# Shaping a Nanobody Against an Acyl-CoA Dehydrogenase Domain

A methionine projects from a helix of this target, with an aspartate one turn before it and a glutamate one turn after, so oily and charged side chains share a short stretch of surface. The target is an acyl-CoA dehydrogenase domain protein from Alphaproteobacteria. All structures and binding effects described here come from computational prediction, not laboratory testing.

Target sequence: MVDAELSGVRRTGYRTQDGLRAASVSLTDVRLSSDALVGSAGAAFPLIEEVAHQGIAAVCAEMVGAMEEMHEQTVEYLKTRVQFGATLSKFQVLQHRAVDMLMAVEQARSMAMFATMMLGEKGSAERRRAMSAAKIQVGRSSRFVGQQAIQLHGGIGMTMDCKIGHYFKHATLLDLQFGGADLHLQELAEMGGLTPRVLPLPE

Starting nanobody: QVQLVESGGGLVQVGGSLRLSCVVSGSPFILYAVGWYRQAPGKRREMVADILTSGRTFYAGSVKGRFTISRDNAKKTSYLQMNNVKPEDTGVYYCRLGPNSPYWGQGTQVTVSS

This is the structural model for those sequences.
């Protein structure tokens, strides 16, 4: 463990859009005694990787929860908003968009459950592929669901008493944890070349 | 690499039935929803039916009650059962792996004749 007050440790604190605290940490020539060691000397990466994989699974699960809330609130909005003499839920094009959101949520839930199951996988390459695949799909689903939720609310989702903006900001910041979709796409390409065992890319 | 191969298309009379298949390889099929789409000449590709990983299904209004989507996870295959077909069902039918994905099959032609 590294004491934040040590020479060579720099922190740049900031707040995220959802009001949580975050920081960038840089380590330059940090010197520690042997009693600061956690685990076995020279074997830190498997421990760090295991913790990161647990973090990815947890973040994916929380993002799915945020997407579920955005979808549920959007469906409720469509059922209550009246335009052209009927609730928005009566128009088939809007029903299809709500189904598309639900499909994205269900796909993300499937991948989040897969990531959680793969935490017990002993094969590190298979576990890494699973974590990256889940992070990509859950991130893409979250972006799609959030954008659809905002559009279907007519733009008030970011500016008023609508909770959509809060869930979308939260999910967006969670998606940055442990790397975004672009990083994980790059990692999958480097690990196994071009044969995806993972979710397809969006159109 | 992910491949989707549609089959079962052909000529069918109005009011008849046809069963389309989509075989998927190169992916963990059970983790993906499957969508069926169609494109008539000169028209946009439109959604026909979706089946989620949970088994939940959704249909376009124009086919609801006539078409049935299903999946066999052991065979990595989705089926589209087309009953009581109409001339407007004529087109190329595509399967798609997952929402908003680039993975499409090459299509199978369905032609409905009187």
């Amino acid at each position: 463990m590294v004491d934040a007050e040590l020479s060579g440790v720099r922190r740049t604190g900031y707040r995220t859009q959802d009001g949580l605290r975050a920081a960038s940490v840089s380590l330059t020539d940090v010197r520690l005694s042997s009693d600061a060691l956690v685990g076995s000397a020279g074997a830190a990466f498997p421990l760090i990787e295991e913790v990161a994989h647990q973090g990815i699974a947890a973040v994916c699960a929380e993002m799915v929860g945020a997407m579920e809330e955005m979808h549920e609130q959007t469906v409720e909005y469509l059922k209550t908003r009246v335009q052209f003499g009927a609730t928005l839920s009566k128009f088939q094009v809007l029903q299809h968009r709500a189904v598309d959101m639900l499909m994205a949520v269900e796909q993300a839930r499937s991948m989040a459950m897969f990531a959680t199951m793969m935490l017990g996988e002993k094969g590190s390459a298979e576990r890494r592929r699973a974590m990256s695949a889940a992070k990509i799909q859950v991130g893409r689903s979250s972006r799609f669901v959030g954008q659809q939720a905002i559009q279907l609310h007519g733009g008030i989702g970011m500016t008023m008493d609508c909770k959509i903006g809060h869930y979308f900001k939260h999910a967006t910041l969670l998606d940055l944890q442990f790397g975004g979709a672009d990083l994980h796409l790059q990692e999958l390409a480097e690990m196994g070349g071009l044969t995806p065992r993972v979710l397809p890319l969006p159109e | 690499q992910v491949q989707l191969v549609e089959s079962g298309g052909g000529l069918v009379q109005v009011g008849g039935s046809l069963r389309l298949s989509c075989v998927v390889s190169g992916s963990p099929f059970i983790l993906y929803a499957v969508g069926w789409y169609r494109q008539a000449p000169g028209k946009r590709r439109e959604m026909v039916a979706d089946i989620l990983t949970s088994g939940r299904t959704f249909y376009a209004g124009s086919v609801k009650g006539r078409f049935t989507i299903s999946r066999d996870n052991a065979k990595k295959t989705s089926y589209l059962q087309m009953n009581n077909v109409k001339p407007e069902d004529t087109g190329v039918y595509y399967c798609r792996l997952g929402p908003n994905s680039p993975y499409w099959g090459q299509g199978t032609q369905v032609t409905v004749s009187s």

Each step edits the best design so far, called the parent. Numbering runs sequentially along each chain, without an antibody numbering scheme.

## The three binding loops

Step 1 combines Leu31→Met + Leu52→Pro + Gly98→Asn, in CDR1, CDR2 and CDR3 respectively. The starting nanobody has no reliable pose, so the old residues have no assignable contacts. Versus the parent, this variant is predicted to be the weaker binder. Its placement is also uncertain, leaving the result unexplained, and the edits are dropped.

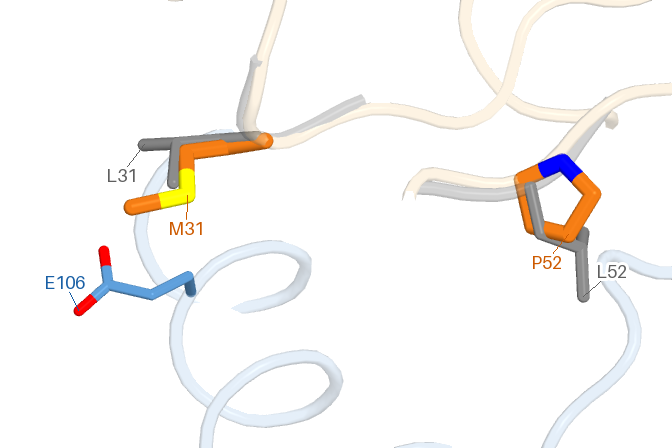
Leu31→Met + Leu52→Pro near target Glu106, with the old binder laid onto the new pose; in close-ups, old side chains are gray, new ones orange and target residues blue. Throughout, dashed lines are the polar contacts of just the one model drawn; the text counts only contacts that most of the models share.

Step 2 tries Ile30→Val + Ser54→Arg + Ser101→Asn, again one per loop and with no known prior contacts. In the prediction, the variant looks like a better binder and becomes the parent. A pose emerges: Asn101 grazes target Arg140 and Arg197, Arg54 lies near the similarly charged target Arg109, and Val30 has no consistent partner. These contacts hardly explain the gain, and no single edit can take credit.

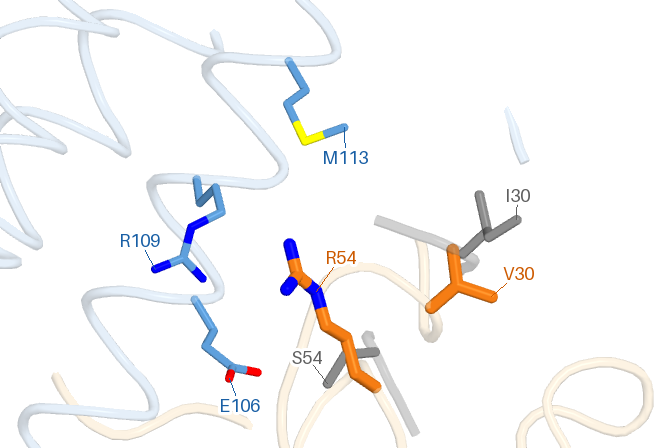
Ser54→Arg + Ile30→Val, with target Glu106, Arg109 and Met113.

Step 3 makes Asn101→Asp in CDR3, where the asparagine brushes target Arg140 and Arg197. Predicted affinity shows no real departure from the parent, which stays. Aspartate also only brushes the arginines, and binder Tyr103 loses a hydrogen bond to the backbone of target Val198. The negative charge may be too loosely engaged to help.

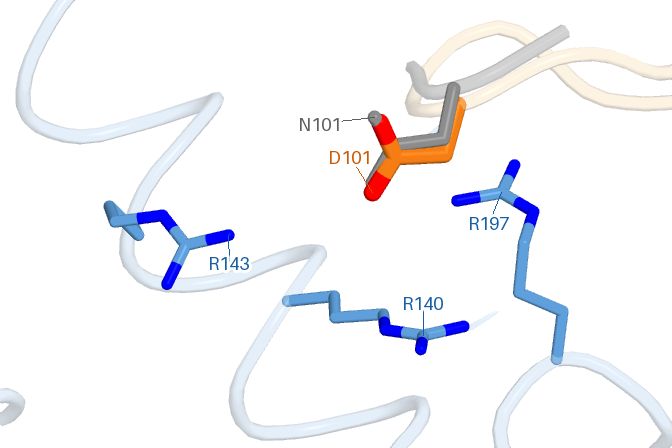
Asn101→Asp, with target Arg140, Arg143 and Arg197.

Step 4 is Leu97→Ile, at a CDR3 residue with no lasting hold on the target. Versus the parent, this variant is expected to bind more weakly and is set aside. Ile97 does pack against target Val198, so an added contact is no guarantee of progress. Branching next to the backbone may disturb the base of the loop.

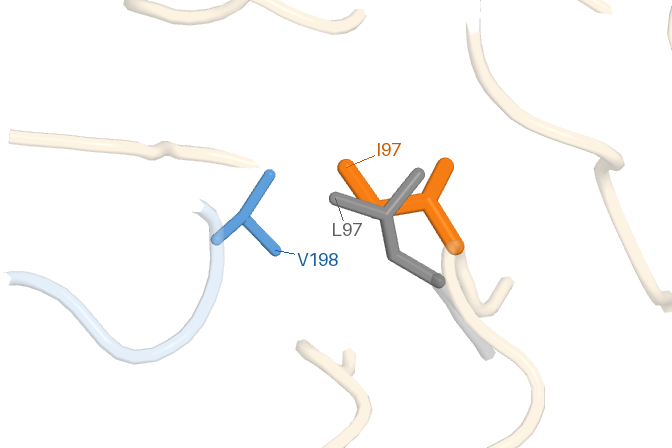
Leu97→Ile, with target Val198.

## CDR2, CDR3 and the target surface opposite

Step 5 introduces Arg56→Phe in CDR2, where the arginine lightly touches target Leu102. As modelled, the variant looks like a far worse binder than the parent. No dependable pose remains. So faint a contact does not explain the loss, though a largely exposed position might suit a charged side chain better than an oily ring.

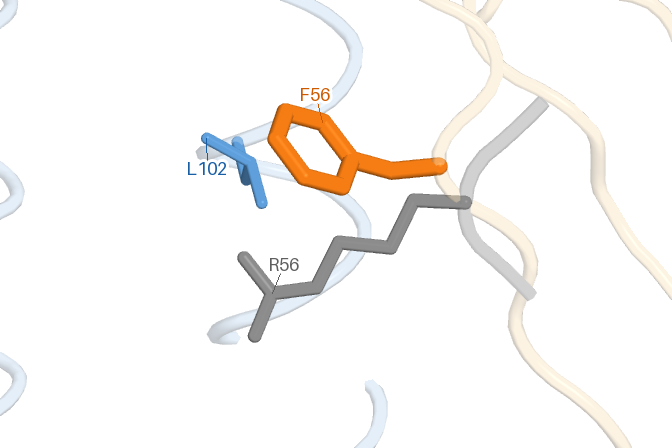
Arg56→Phe, with target Leu102.

Step 6 makes Pro102→Thr in CDR3, where the proline has a backbone hydrogen bond to target Arg197. Computed affinity declines from the parent's, and the pose becomes uncertain. Threonine could in principle form the same bond, so the proline's value may lie in stiffening the loop.

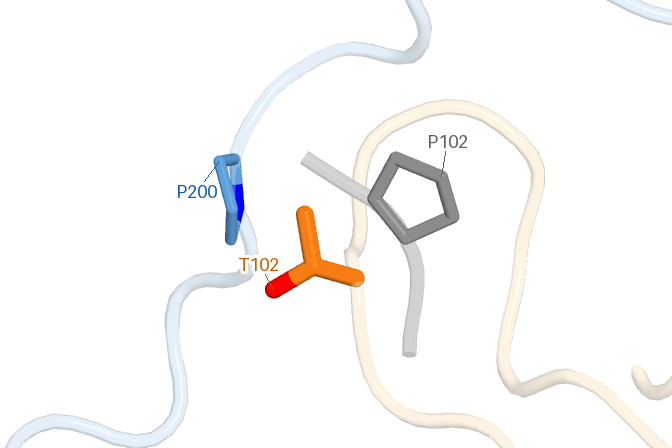
Pro102→Thr, with target Pro200.

Step 7 tests Asp50→His in CDR2. The aspartate rests against target Val99 and Met103, close to the negative charge of target Asp100. Versus the parent, the histidine variant is predicted to bind less well, and it cannot be placed reliably. Removing an apparent repulsion is not enough, perhaps because the ring is too bulky here. Asp50 stays.

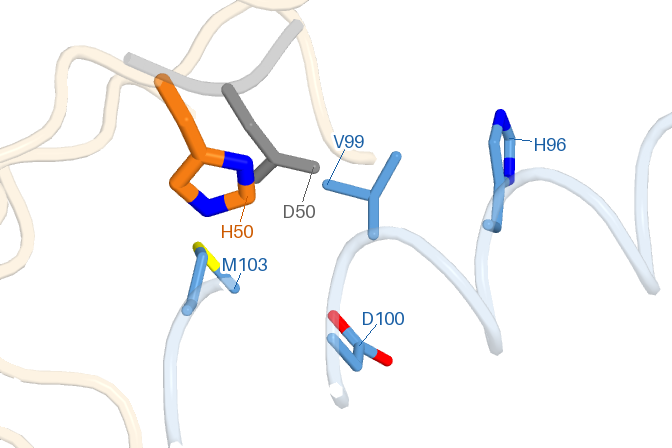
Asp50→His, with target His96, Val99, Asp100 and Met103.

## The helix carrying Met103 and its neighbors

Step 8 is Ala33→Leu in CDR1, where the alanine packs against target Met103. The variant looks like a better binder in the prediction and is carried forward. Leu33 keeps that contact and adds a backbone hydrogen bond to target Gln107.

The pose shifts as well. Binder Leu31 gains a backbone hydrogen bond to target Ser110 and packs on Phe114, while binder Arg54 forms a salt bridge with target Glu106. Binder Val2, Pro28 and Met47 lose their contacts with target Val198, Leu201 and His96, respectively. The larger nonpolar side chain probably seats the nanobody better along the helix.

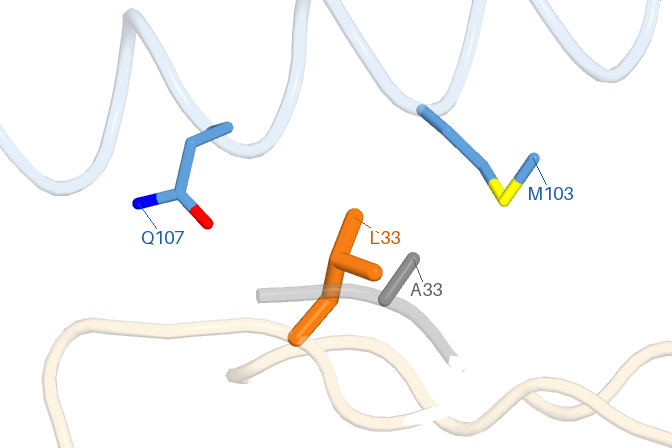
Ala33→Leu, with target Met103 and Gln107.

Step 9 makes Asn100→Pro in CDR3, where the asparagine skims target Ala104, Gln137, Ser141 and Phe144. Predicted affinity falls far below the parent's, and no credible pose is found. Proline removes a polar side chain and restricts the backbone, and either change could unsettle the loop.

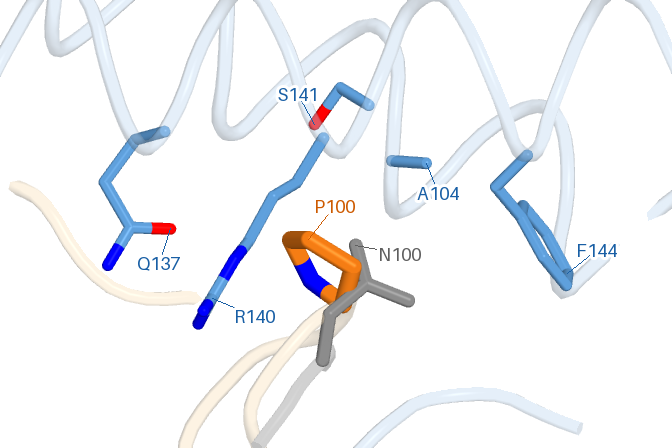
Asn100→Pro, with target Ala104, Gln137, Arg140, Ser141 and Phe144.

Step 10 combines Leu33→Ala + Arg54→Ser + Asn101→Ser, restoring three starting residues. In the parent, Leu33 contacts target Met103 and Gln107, Arg54 pairs with Glu106 and leans on Arg109, and Asn101 now packs on Pro202. Versus the parent, this variant is expected to be much the weaker binder. In its shifted pose, Ala33 keeps only the backbone bond to Gln107, and neither serine has a steady partner. The combined loss of packing and a salt bridge is a likely cause.

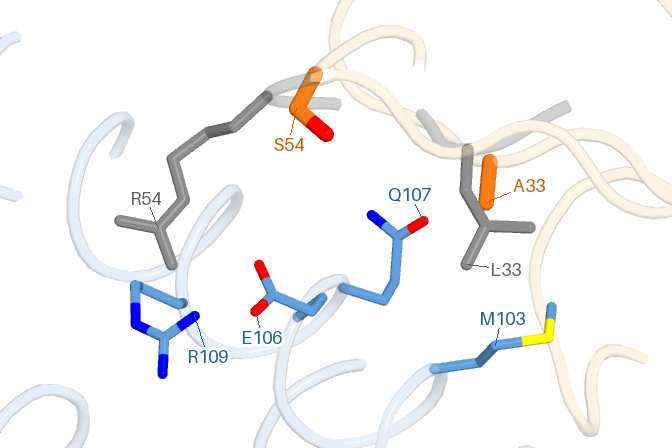
Leu33→Ala + Arg54→Ser, with target Met103, Glu106, Gln107 and Arg109.

Step 11 tries Pro28→Leu + Leu33→Phe + Asn100→Ser. Binder Pro28 has no regular contact, Leu33 sits on target Met103 and bonds to Gln107, and Asn100 skims the patch around target Ser141. As modelled, the variant looks far worse than the parent, with no trustworthy pose. Phenylalanine may be too large, or the other edits may disturb their loops; the effects cannot be separated.

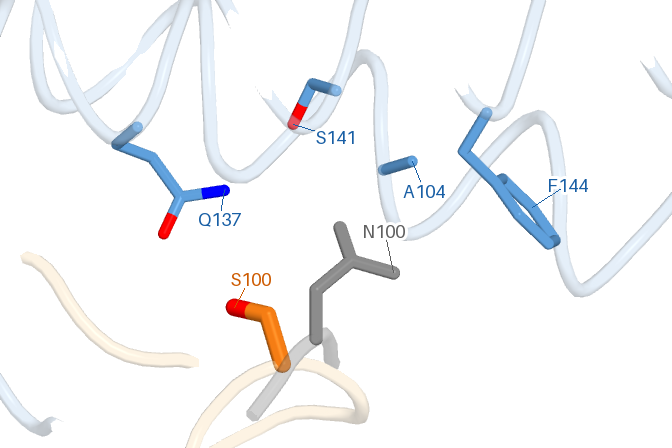
Asn100→Ser, with the variant laid onto the parent's pose beside target Ala104, Gln137, Ser141 and Phe144.

Step 12 combines Leu33→Ser + Asn101→Thr + Tyr103→Phe. The old residues respectively contact target Met103 and Gln107, pack on Pro202, and graze Leu199. Computed affinity drops relative to the parent, which is retained.

In the altered pose, Ser33 keeps the backbone bond to target Gln107 and adds a side-chain one, but leaves Met103. Thr101 brushes target Gln137, and Phe103 packs on Leu194. Binder Gln1 and Phe58 gain packing, but Leu31 loses target Met111 and Asp50 approaches the like charge of target Asp100. The new contacts apparently fail to repay these costs.

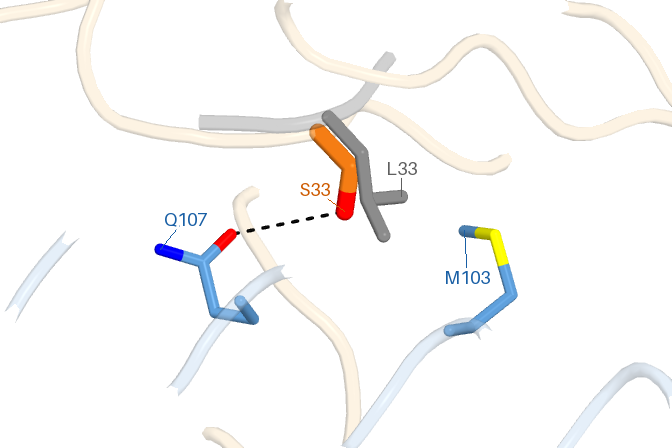
Leu33→Ser, with target Met103 and Gln107.

Step 13 makes Leu33→Pro + Arg54→Asp + Asn101→Glu, replacing the residues that engage target Met103 and Gln107, Glu106 and Arg109, and Pro202. Versus the parent, the variant is predicted to bind far more weakly.

The nanobody shifts. Glu101 forms a salt bridge with target Arg140 and packs on Arg197, and binder Val2, Pro28 and Tyr32 gain contacts on that same Arg197-bearing tail. However, Asp54 faces the like charge of target Glu106. Pro33 packs on Met103 and Gln107 without the backbone bond, and binder Leu31 loses its bonds to target Gln107 and Ser110. Damage along the helix plausibly outweighs the gains.

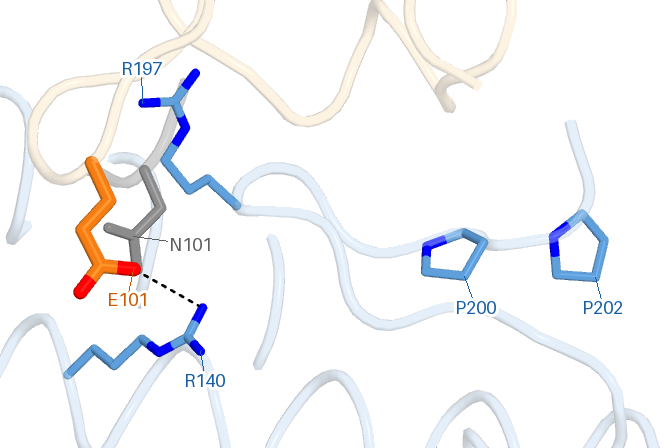
Asn101→Glu, with target Arg140, Arg197, Pro200 and Pro202.

## CDR3 beside Gln107

Step 14 is Gly98→His, where the glycine only just reaches target Gln107. In the prediction, the variant looks like a much poorer binder than the parent and has no settled pose. This position may lack room for a side chain or need glycine's backbone freedom, which would also fit the variant containing Asn98 in step 1.

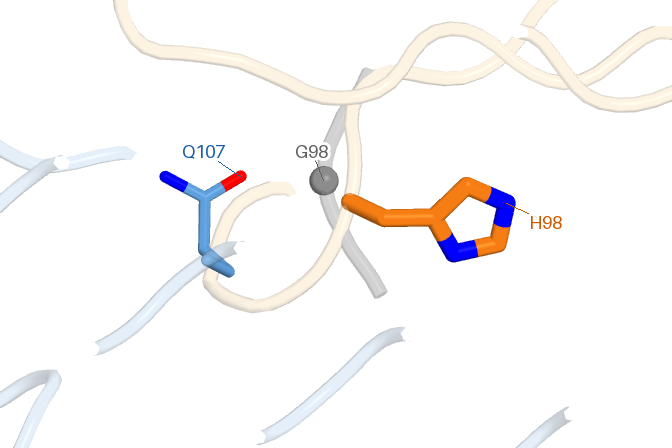
Gly98→His, with the variant laid onto the parent's pose beside target Gln107.

Step 15 makes Pro99→Tyr, where the proline packs against target Gln107. Predicted affinity improves greatly over the parent's, and the edit is kept. Tyr99 lies across target Asp100, Met103, Ala104 and Gln107, hydrogen-bonds to Asp100, and makes a backbone bond to Gln137. As the pose adjusts, binder Leu33 adds packing on target Glu106 and Gln107, and Asn100 settles against Arg140. Tyrosine probably suits this mixed surface because its ring covers nonpolar atoms while its hydroxyl can meet the aspartate.

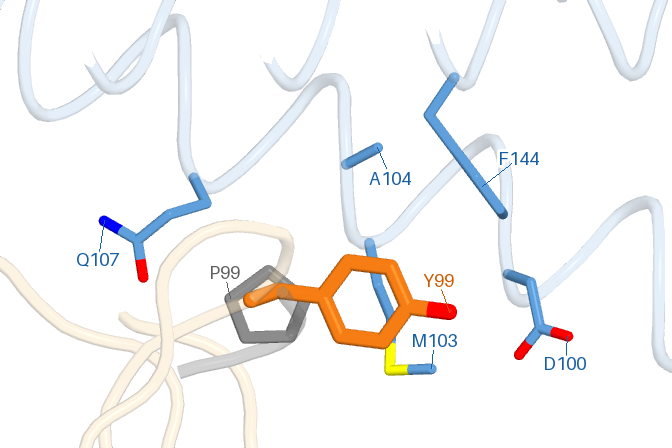
Pro99→Tyr, with target Asp100, Met103, Ala104, Gln107 and Phe144.

## What the target wants

The best design overall carries Ile30→Val + Ala33→Leu + Ser54→Arg + Pro99→Tyr + Ser101→Asn. It has a confidently modelled interface and is predicted to bind far better than the starting nanobody.

Final nanobody: QVQLVESGGGLVQVGGSLRLSCVVSGSPFVLYLVGWYRQAPGKRREMVADILTRGRTFYAGSVKGRFTISRDNAKKTSYLQMNNVKPEDTGVYYCRLGYNNPYWGQGTQVTVSS

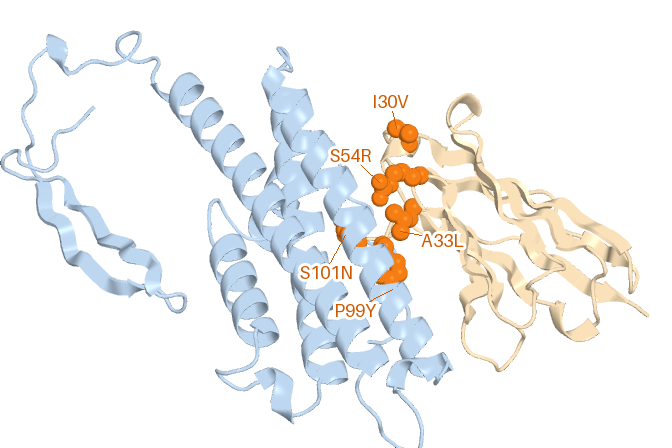
The final complex, with the target pale blue, the binder pale orange and side chains that differ from the start as orange spheres.

The predictions favor covering target Met103, which binder Leu33, Asp50, Leu52 and Tyr99 all touch. The clearest preferences, each isolated by a single edit, are a medium-sized nonpolar side chain at binder position 33 and an aromatic ring with a polar tip at 99. Along the same helix, binder Leu31 and Leu33 make backbone bonds to target Gln107, Leu31 and Tyr32 cover Met111, and Phe58 rests on Val99.

Around this core, the favored design uses polar partners. Binder Arg54 pairs with target Glu106, Asn100 hydrogen-bonds to Ser141, and Asn101 bonds to Arg140. The support for Arg54 is less direct, since that position only changed alongside others.

The predictions argue against bulk at binder Gly98, proline at 100, and the tested replacements of Asp50, Arg56, Leu97 and Pro102. They also discourage placing an acid opposite target Glu106, or trading the hold on the Met103 helix for contacts on the target's tail.